# Editing a nanobody against a Nif11 family protein

A tryptophan stands out in the largely helical site on this Nif11 family protein, among tyrosines, leucines and polar residues. The binder is a nanobody of 112 residues, numbered sequentially along the chain, as is the target. All structures and effects here come from computation, and none has been confirmed by experiment.

Target: MAVEDLRKSEMMAHLLDALDKGQDIGHYGRLTFAMIARHFMSEDELIQHLQKDTDFNETDAKALVQQVQGKDYNPPKRDRILDWQKQQDFPICPNSEDPDACNVYRDLQFPEHVYEHISSYYEQKATS

Starting nanobody: EVQLVESGGGLVQAGGSLRLSCVASGIGQLPIGMAWYRQPPGNERDWVATIFFTSTKYADSVKGRFTVSRDNAKNTLYLQMNSLEPEDTATYYCWDEVEGIWGQGTLVTVSS

Co-folded model of the target and the binder:
Amino acid sequence: MAVEDLRKSEMMAHLLDALDKGQDIGHYGRLTFAMIARHFMSEDELIQHLQKDTDFNETDAKALVQQVQGKDYNPPKRDRILDWQKQQDFPICPNSEDPDACNVYRDLQFPEHVYEHISSYYEQKATS
Amino acid sequence: EVQLVESGGGLVQAGGSLRLSCVASGIGQLPIGMAWYRQPPGNERDWVATIFFTSTKYADSVKGRFTVSRDNAKNTLYLQMNSLEPEDTATYYCWDEVEGIWGQGTLVTVSS
């Protein structure tokens, strides 16, 4: 299991590249990254990647990861990511000819327990 | 199931102050990203303020008058509203930025 599996998602590759360049990916970019990448790397690796964002210190990175893990947030759906993106400057979903480029459920394979958790969550929360 | 319950609304005269609270139910902490919205009578909900950990952002119409804060020990989000104007009259809602959950709302009426 390696960071290279994340790059199968155009969005996650975009976020990884931005972090490697020290860019500010915004609060919602950091949240999106943590909710997804935690299934592909260790907690320490996740914190290290988030700290590449020069506007995000170690204390905040640890707190973000602890909450995402403690709340066991599902990887966000495309429409949620697009809504978050509107609230900040950094584009989370890459601008591409693929209108579904930030659908991580299409491009990534999560561990089975993630899909089981999503099913339970969906049944409890009404969809509209 | 997470529930958000706002309180602290009421009738206040223009120029006055009010502090709203939003309590998250259950065991766990307040979500790291929370916001306040308001819905004036007969209008759509408008964004008021967002807090991500200690980082805050405000709508221009409230900047300098309103302060959002959180108390993690009490699982409570606050909105301190100063120099209130009649245009601030609205139902105020807290919002879980991560899960997309609304509170029930608390009414603030600012009289002239």

Each round edits the reference, the best design so far, and is compared with it.

## Round 1: I32V/F52Y

The binder's Ile32, in CDR1, packs against the target's Leu64 and Gln67 and hydrogen-bonds to Gln67 through its backbone. Phe52, in CDR2, rests on the target's His27 and Tyr28. The pair is predicted to diminish binding sharply, leaving no reliable pose. Removing a methyl group and adding a hydroxyl are small changes, so the fit may be tight at one or both positions.

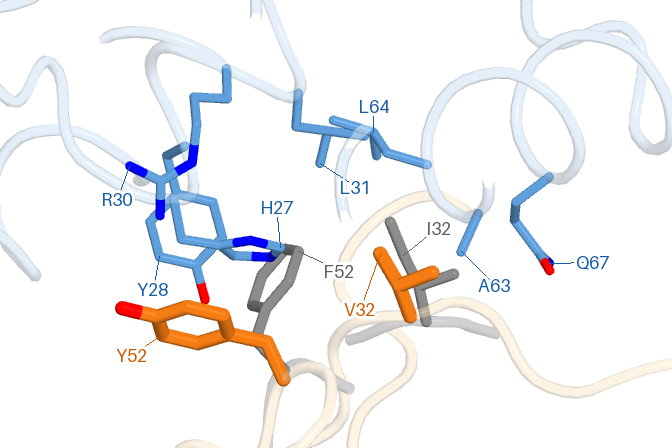
I32V/F52Y near the target's His27, Tyr28, Leu64 and Gln67, with old side chains gray, new ones orange and target residues blue. The close-ups each come from a single predicted structure, whose polar contacts are dashed; only those that persist from model to model count as bonds in the text.

## Round 2: P31L/F53S

The binder's Pro31 grazes the target's Gln67, Lys71 and Tyr73, while Phe53 packs against its Ala63 and Leu64. Predicted binding is greatly diminished, and the placement becomes uncertain. Serine gives up a broad hydrophobic surface, and losing proline may loosen CDR1.

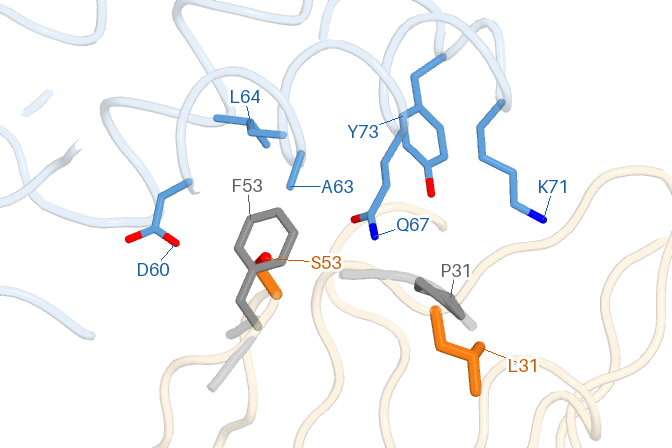
P31L/F53S near the target's Ala63, Leu64, Gln67 and Tyr73.

## Round 3: F52N/E97I

Phe52 lies against the target's His27 and Tyr28. The binder's Glu97, in CDR3, packs and hydrogen-bonds with that same tyrosine, and its backbone bonds to the target's Trp84. These edits are predicted to diminish binding severely, with no dependable pose. Asparagine probably covers the rings poorly, and isoleucine's side chain cannot hydrogen-bond.

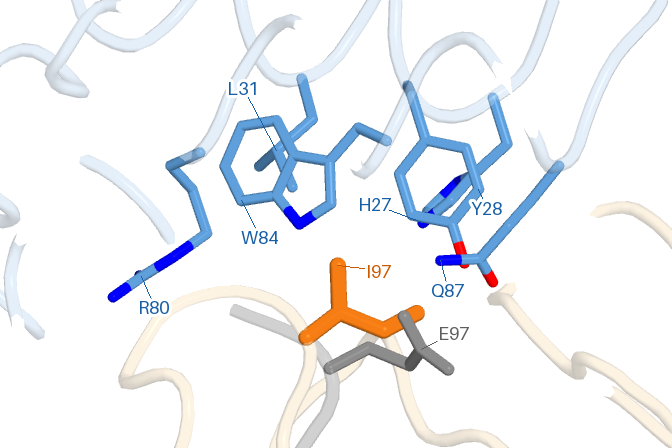
E97I near the target's Tyr28, Arg80 and Trp84.

## Round 4: T50A/G100I

The binder's Thr50 only brushes the target's Tyr28, as Gly100 does its Arg80. Even so, predicted binding is much diminished and no convincing pose emerges. Such faint contacts do not explain the result.

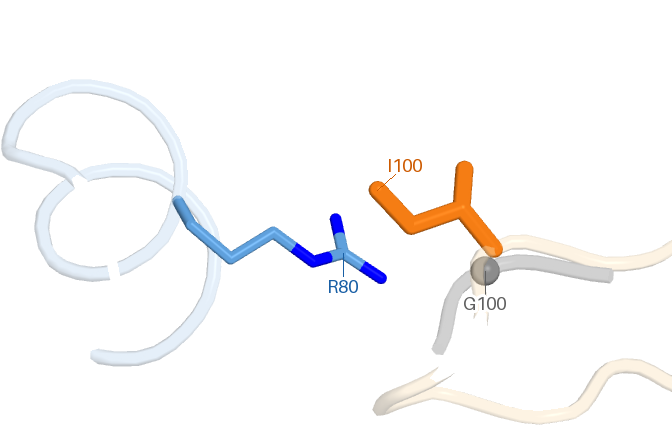
G100I beside the target's Arg80.

## Round 5: F52G/E97P

Phe52 and Glu97 share the target's Tyr28 and also reach its His27 and Trp84, respectively. Replacing them this way is predicted to diminish binding markedly.

Gly52 hardly meets the target's His27 and Asp60. Pro97 keeps the packing and the backbone bond but loses the hydrogen bond to Tyr28. The nanobody shifts, gaining contacts through Tyr37 and Thr54 while losing others with the target's Leu64, Lys71 and Tyr73. Removing the side chain at 52 may leave it poorly seated.

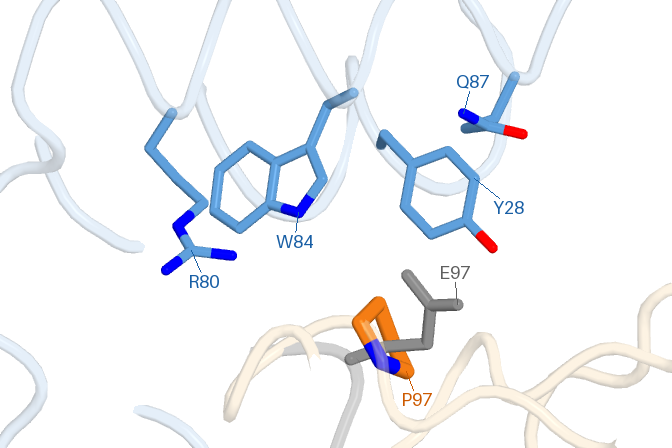
E97P near the target's Tyr28 and Trp84.

## Round 6: F52M/F53L

These adjacent binder phenylalanines cover the target's His27, Tyr28, Ala63 and Leu64. The exchange is predicted to diminish binding heavily, and the pose is unresolved. Both replacements are hydrophobic, which suggests that shape matters too.

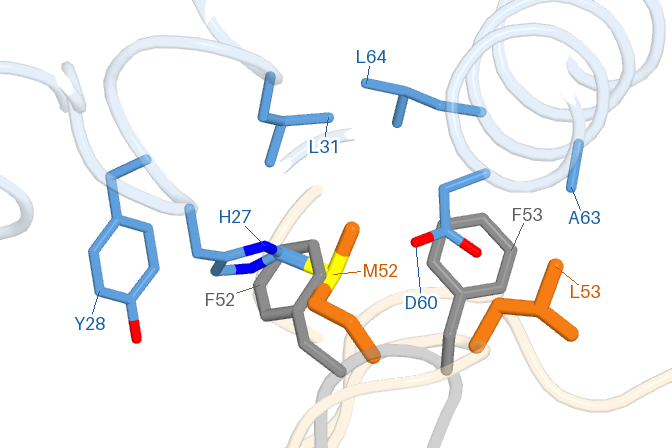
F52M/F53L near the target's His27, Tyr28, Ala63 and Leu64.

## Round 7: F53S/E97N

Phe53 contacts the target's Ala63 and Leu64, and Glu97 its Tyr28 and Trp84. Predicted binding is strongly diminished, with no trustworthy pose. Serine at 53 again accompanies a loss, although the shorter, neutral Asn97 could also contribute.

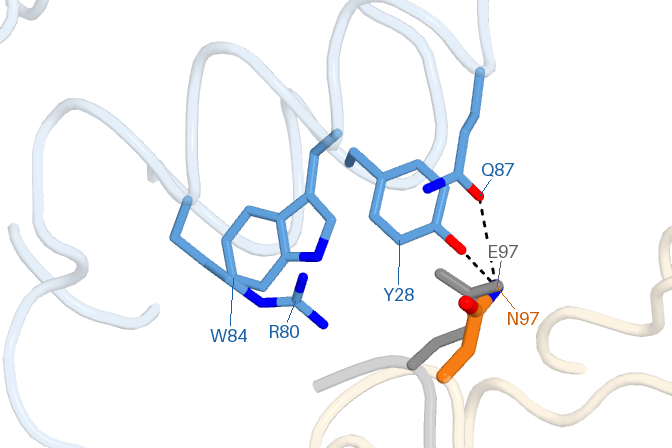
E97N near the target's Tyr28 and Trp84.

## Round 8: I32F/E99D

Ile32 sits against the target's Leu64 and Gln67, and the binder's Glu99 against its Tyr73. This pair is predicted to diminish binding. Phe32 and Asp99 keep the same partners, including the backbone bond to Gln67, so the contacts offer no clear explanation.

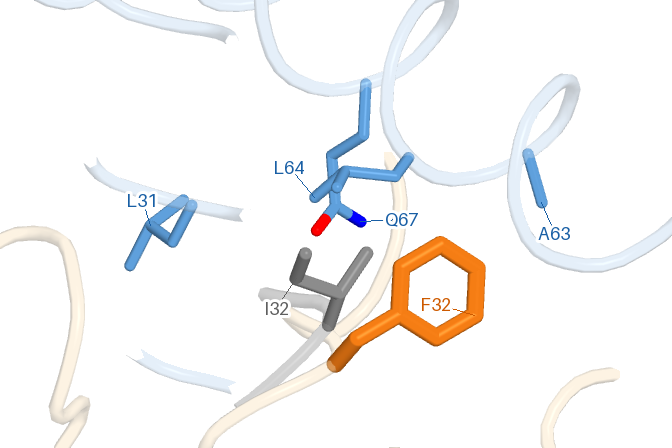
I32F near the target's Leu64 and Gln67.

## Round 9: G33L/G100R

The binder's Gly33 has no consistent target contact, and Gly100 just reaches the target's Arg80. Together, the edits are predicted to boost binding greatly, and this design becomes the reference.

Leu33 packs on the target's Tyr28, plausibly filling space that glycine left empty. Arg100 packs against the target's Arg80 despite their like charges; arginines can stack, though repulsion remains a possible cost. Glu97 leaves Tyr28 and gains a hydrogen bond to the target's Trp84. Phe53 adds the target's Asp60, while Ile32 loses its Leu64. Neither edit can be credited alone.

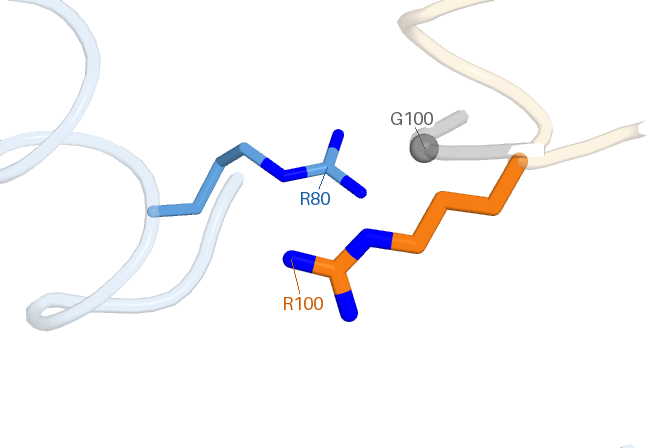
G100R beside the target's Arg80.

## Round 10: I32P/V98T

Ile32 now packs on the target's Ala63 and Gln67, retaining its backbone bond. The binder's Val98 packs on the target's Tyr73 and makes a backbone bond to its Arg80. The edits are predicted to diminish binding drastically, leaving the placement in doubt. Proline lacks a backbone NH and may distort CDR1, while threonine adds polarity to a nonpolar contact.

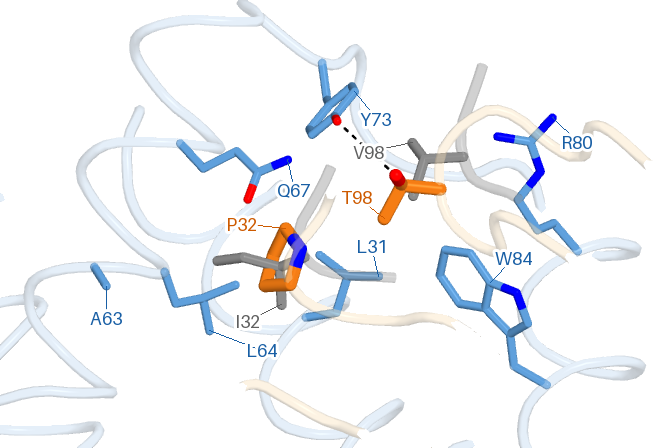
I32P/V98T near the target's Ala63, Gln67, Tyr73 and Arg80.

## Round 11: Q29K/F53A

The backbone of the binder's Gln29 bonds to the target's Lys71, and Phe53 covers its Phe56, Asp60 and Leu64. Predicted binding is diminished.

Lys29 preserves the backbone bond, but Ala53 barely reaches Asp60. Ile32 and Phe52 pick up Leu64, apparently without making up the difference. The missing ring is a likely cause, though lysine near Lys71 could add repulsion.

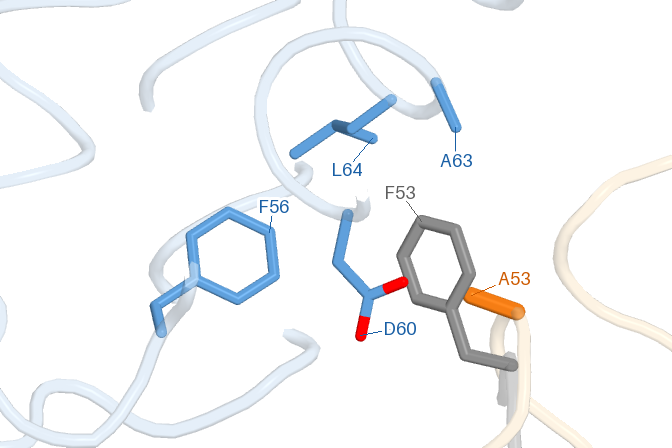
F53A near the target's Phe56, Asp60 and Leu64.

## Round 12: G28R/T50E

The binder's Gly28 lightly touches the target's Lys71, and Thr50 its Tyr28. These substitutions are predicted to diminish binding substantially.

Glu50 gains a hydrogen bond to Tyr28, but Arg28 finds no stable partner. Gln29 loses its bond to Lys71, and Phe52 its packing on the target's Leu31. The new bond seems insufficient to offset these disturbances.

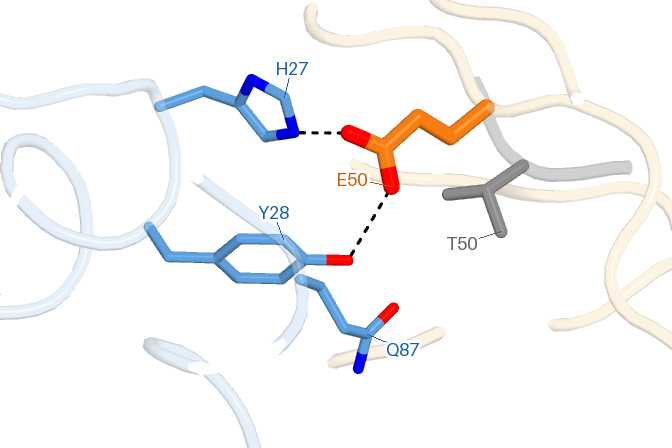
T50E near the target's His27, Tyr28 and Gln87.

## Round 13: P31N/E99Y

Pro31 skims the target's Gln67, Lys71 and Tyr73, and Glu99 packs on that tyrosine. Predicted binding is deeply diminished, and no pose is credible. As in round 2, proline may be needed to shape CDR1, but the bulky Tyr99 could equally be responsible.

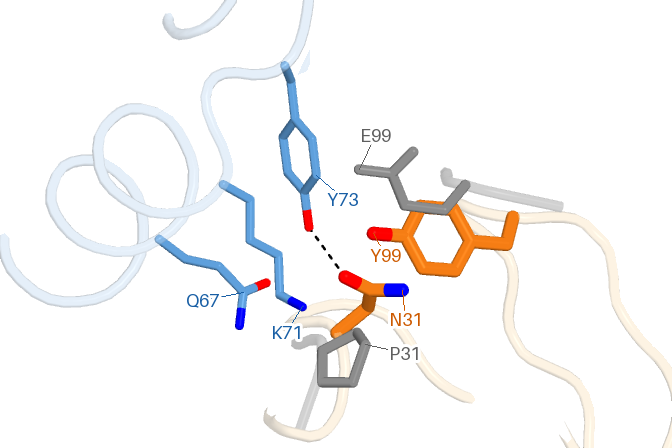
P31N/E99Y near the target's Gln67, Lys71 and Tyr73.

## Round 14: L30R/I32F

The binder's Leu30 and Ile32 both make backbone bonds to the target's Gln67, and Ile32 packs on it and on Ala63. The combination is predicted to diminish binding by a wide margin.

Arg30 keeps its bond. Phe32 loses its own and packs on the target's Leu31, Gln67 and Tyr73. The pose shifts, rearranging CDR2 contacts and breaking Gln29's bond to the target's Lys71. Considered with round 8, this suggests that a ring suits position 32 poorly.

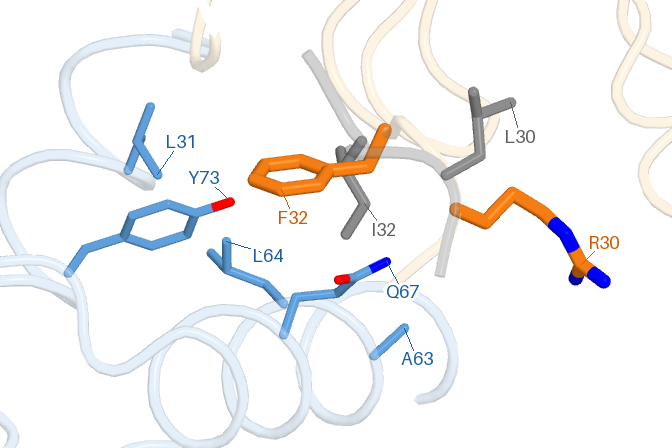
L30R/I32F near the target's Leu31, Gln67 and Tyr73.

## Round 15: F52I/T54S

Phe52 now packs on the target's His27 and Leu31, while the binder's Thr54 has no lasting contact. The pair is predicted to boost binding and becomes the reference.

Ile52 packs on the target's His27 and Tyr28, and Ser54 remains unengaged. Ile32 regains the target's Leu64, and Leu33 reaches its Trp84. A compact, branched side chain at 52 may let these neighbors settle, though an indirect effect of Ser54 is possible.

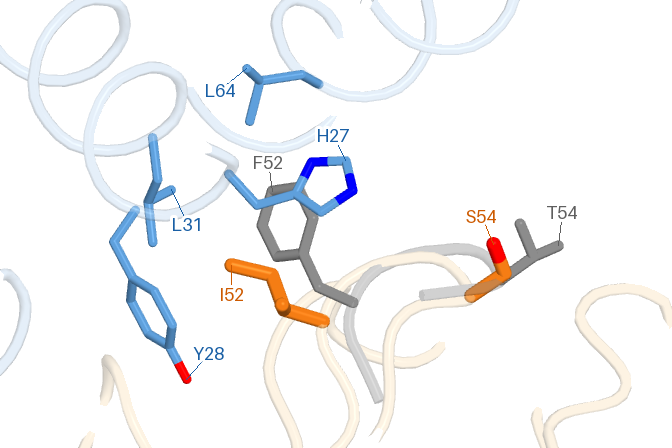
F52I/T54S near the target's His27, Tyr28, Leu31 and Leu64.

## Round 16: E97S/E99I

Glu97 hydrogen-bonds to the target's Trp84 and, through its backbone, Arg80. Glu99 packs on the target's Tyr73 and makes backbone bonds to its Tyr121 and Lys125. Replacing both is predicted to diminish binding steeply.

The nanobody adopts a different pose, with Ser97 grazing the target's Tyr105 and Tyr115 and Ile99 holding no steady contact. One or both glutamates probably help position CDR3 beside the target's positive charges.

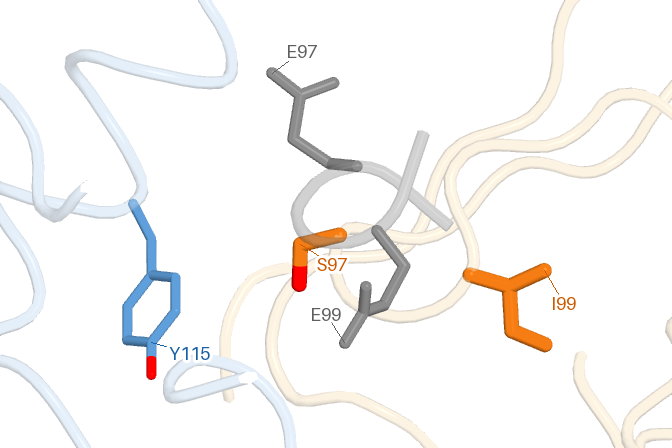
E97S/E99I with the target's Tyr115, the old binder overlaid on the new pose.

## What the predictions favor

The best design comes from round 15 and carries G33L/F52I/T54S/G100R. It has a confidently modelled interface and is predicted to bind far better than the start.

Final nanobody: EVQLVESGGGLVQAGGSLRLSCVASGIGQLPILMAWYRQPPGNERDWVATIIFSSTKYADSVKGRFTVSRDNAKNTLYLQMNSLEPEDTATYYCWDEVERIWGQGTLVTVSS

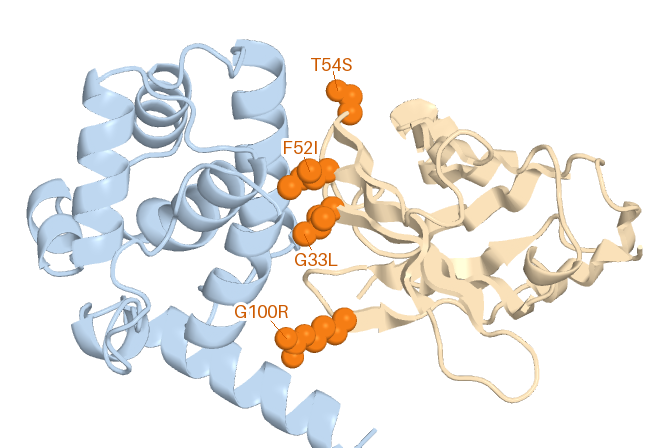
The whole final complex, with the target pale blue, the binder pale orange and side chains that differ from the start as orange spheres.

The predictions favor well-fitted hydrophobic side chains at the binder's core: Ile32 on the target's Leu64 and Gln67, Leu33 on its Tyr28 and Trp84, and Ile52 on its His27 and Tyr28. The binder's aromatic Phe53 spans the target's His27, Phe56, Asp60 and Leu64, and Val98 meets its Tyr73 and Trp84.

Around this core, the backbone at binder positions 29, 30 and 32 bonds to the target's Lys71 and Gln67, and Lys57 bonds to the backbone of its Gln87. In CDR3, glutamates are favored at 97, by the target's Arg80 and Trp84, and at 99, by its Tyr73, Tyr121 and Lys125. Arg100 is accommodated near Arg80, but its own benefit is unproven.

Because every edit came paired, the cautions are inferences. The predictions argue against replacing the binder's Pro31, shrinking Phe53, putting a ring or proline at 32, making 52 polar or tiny, and giving up the CDR3 glutamates.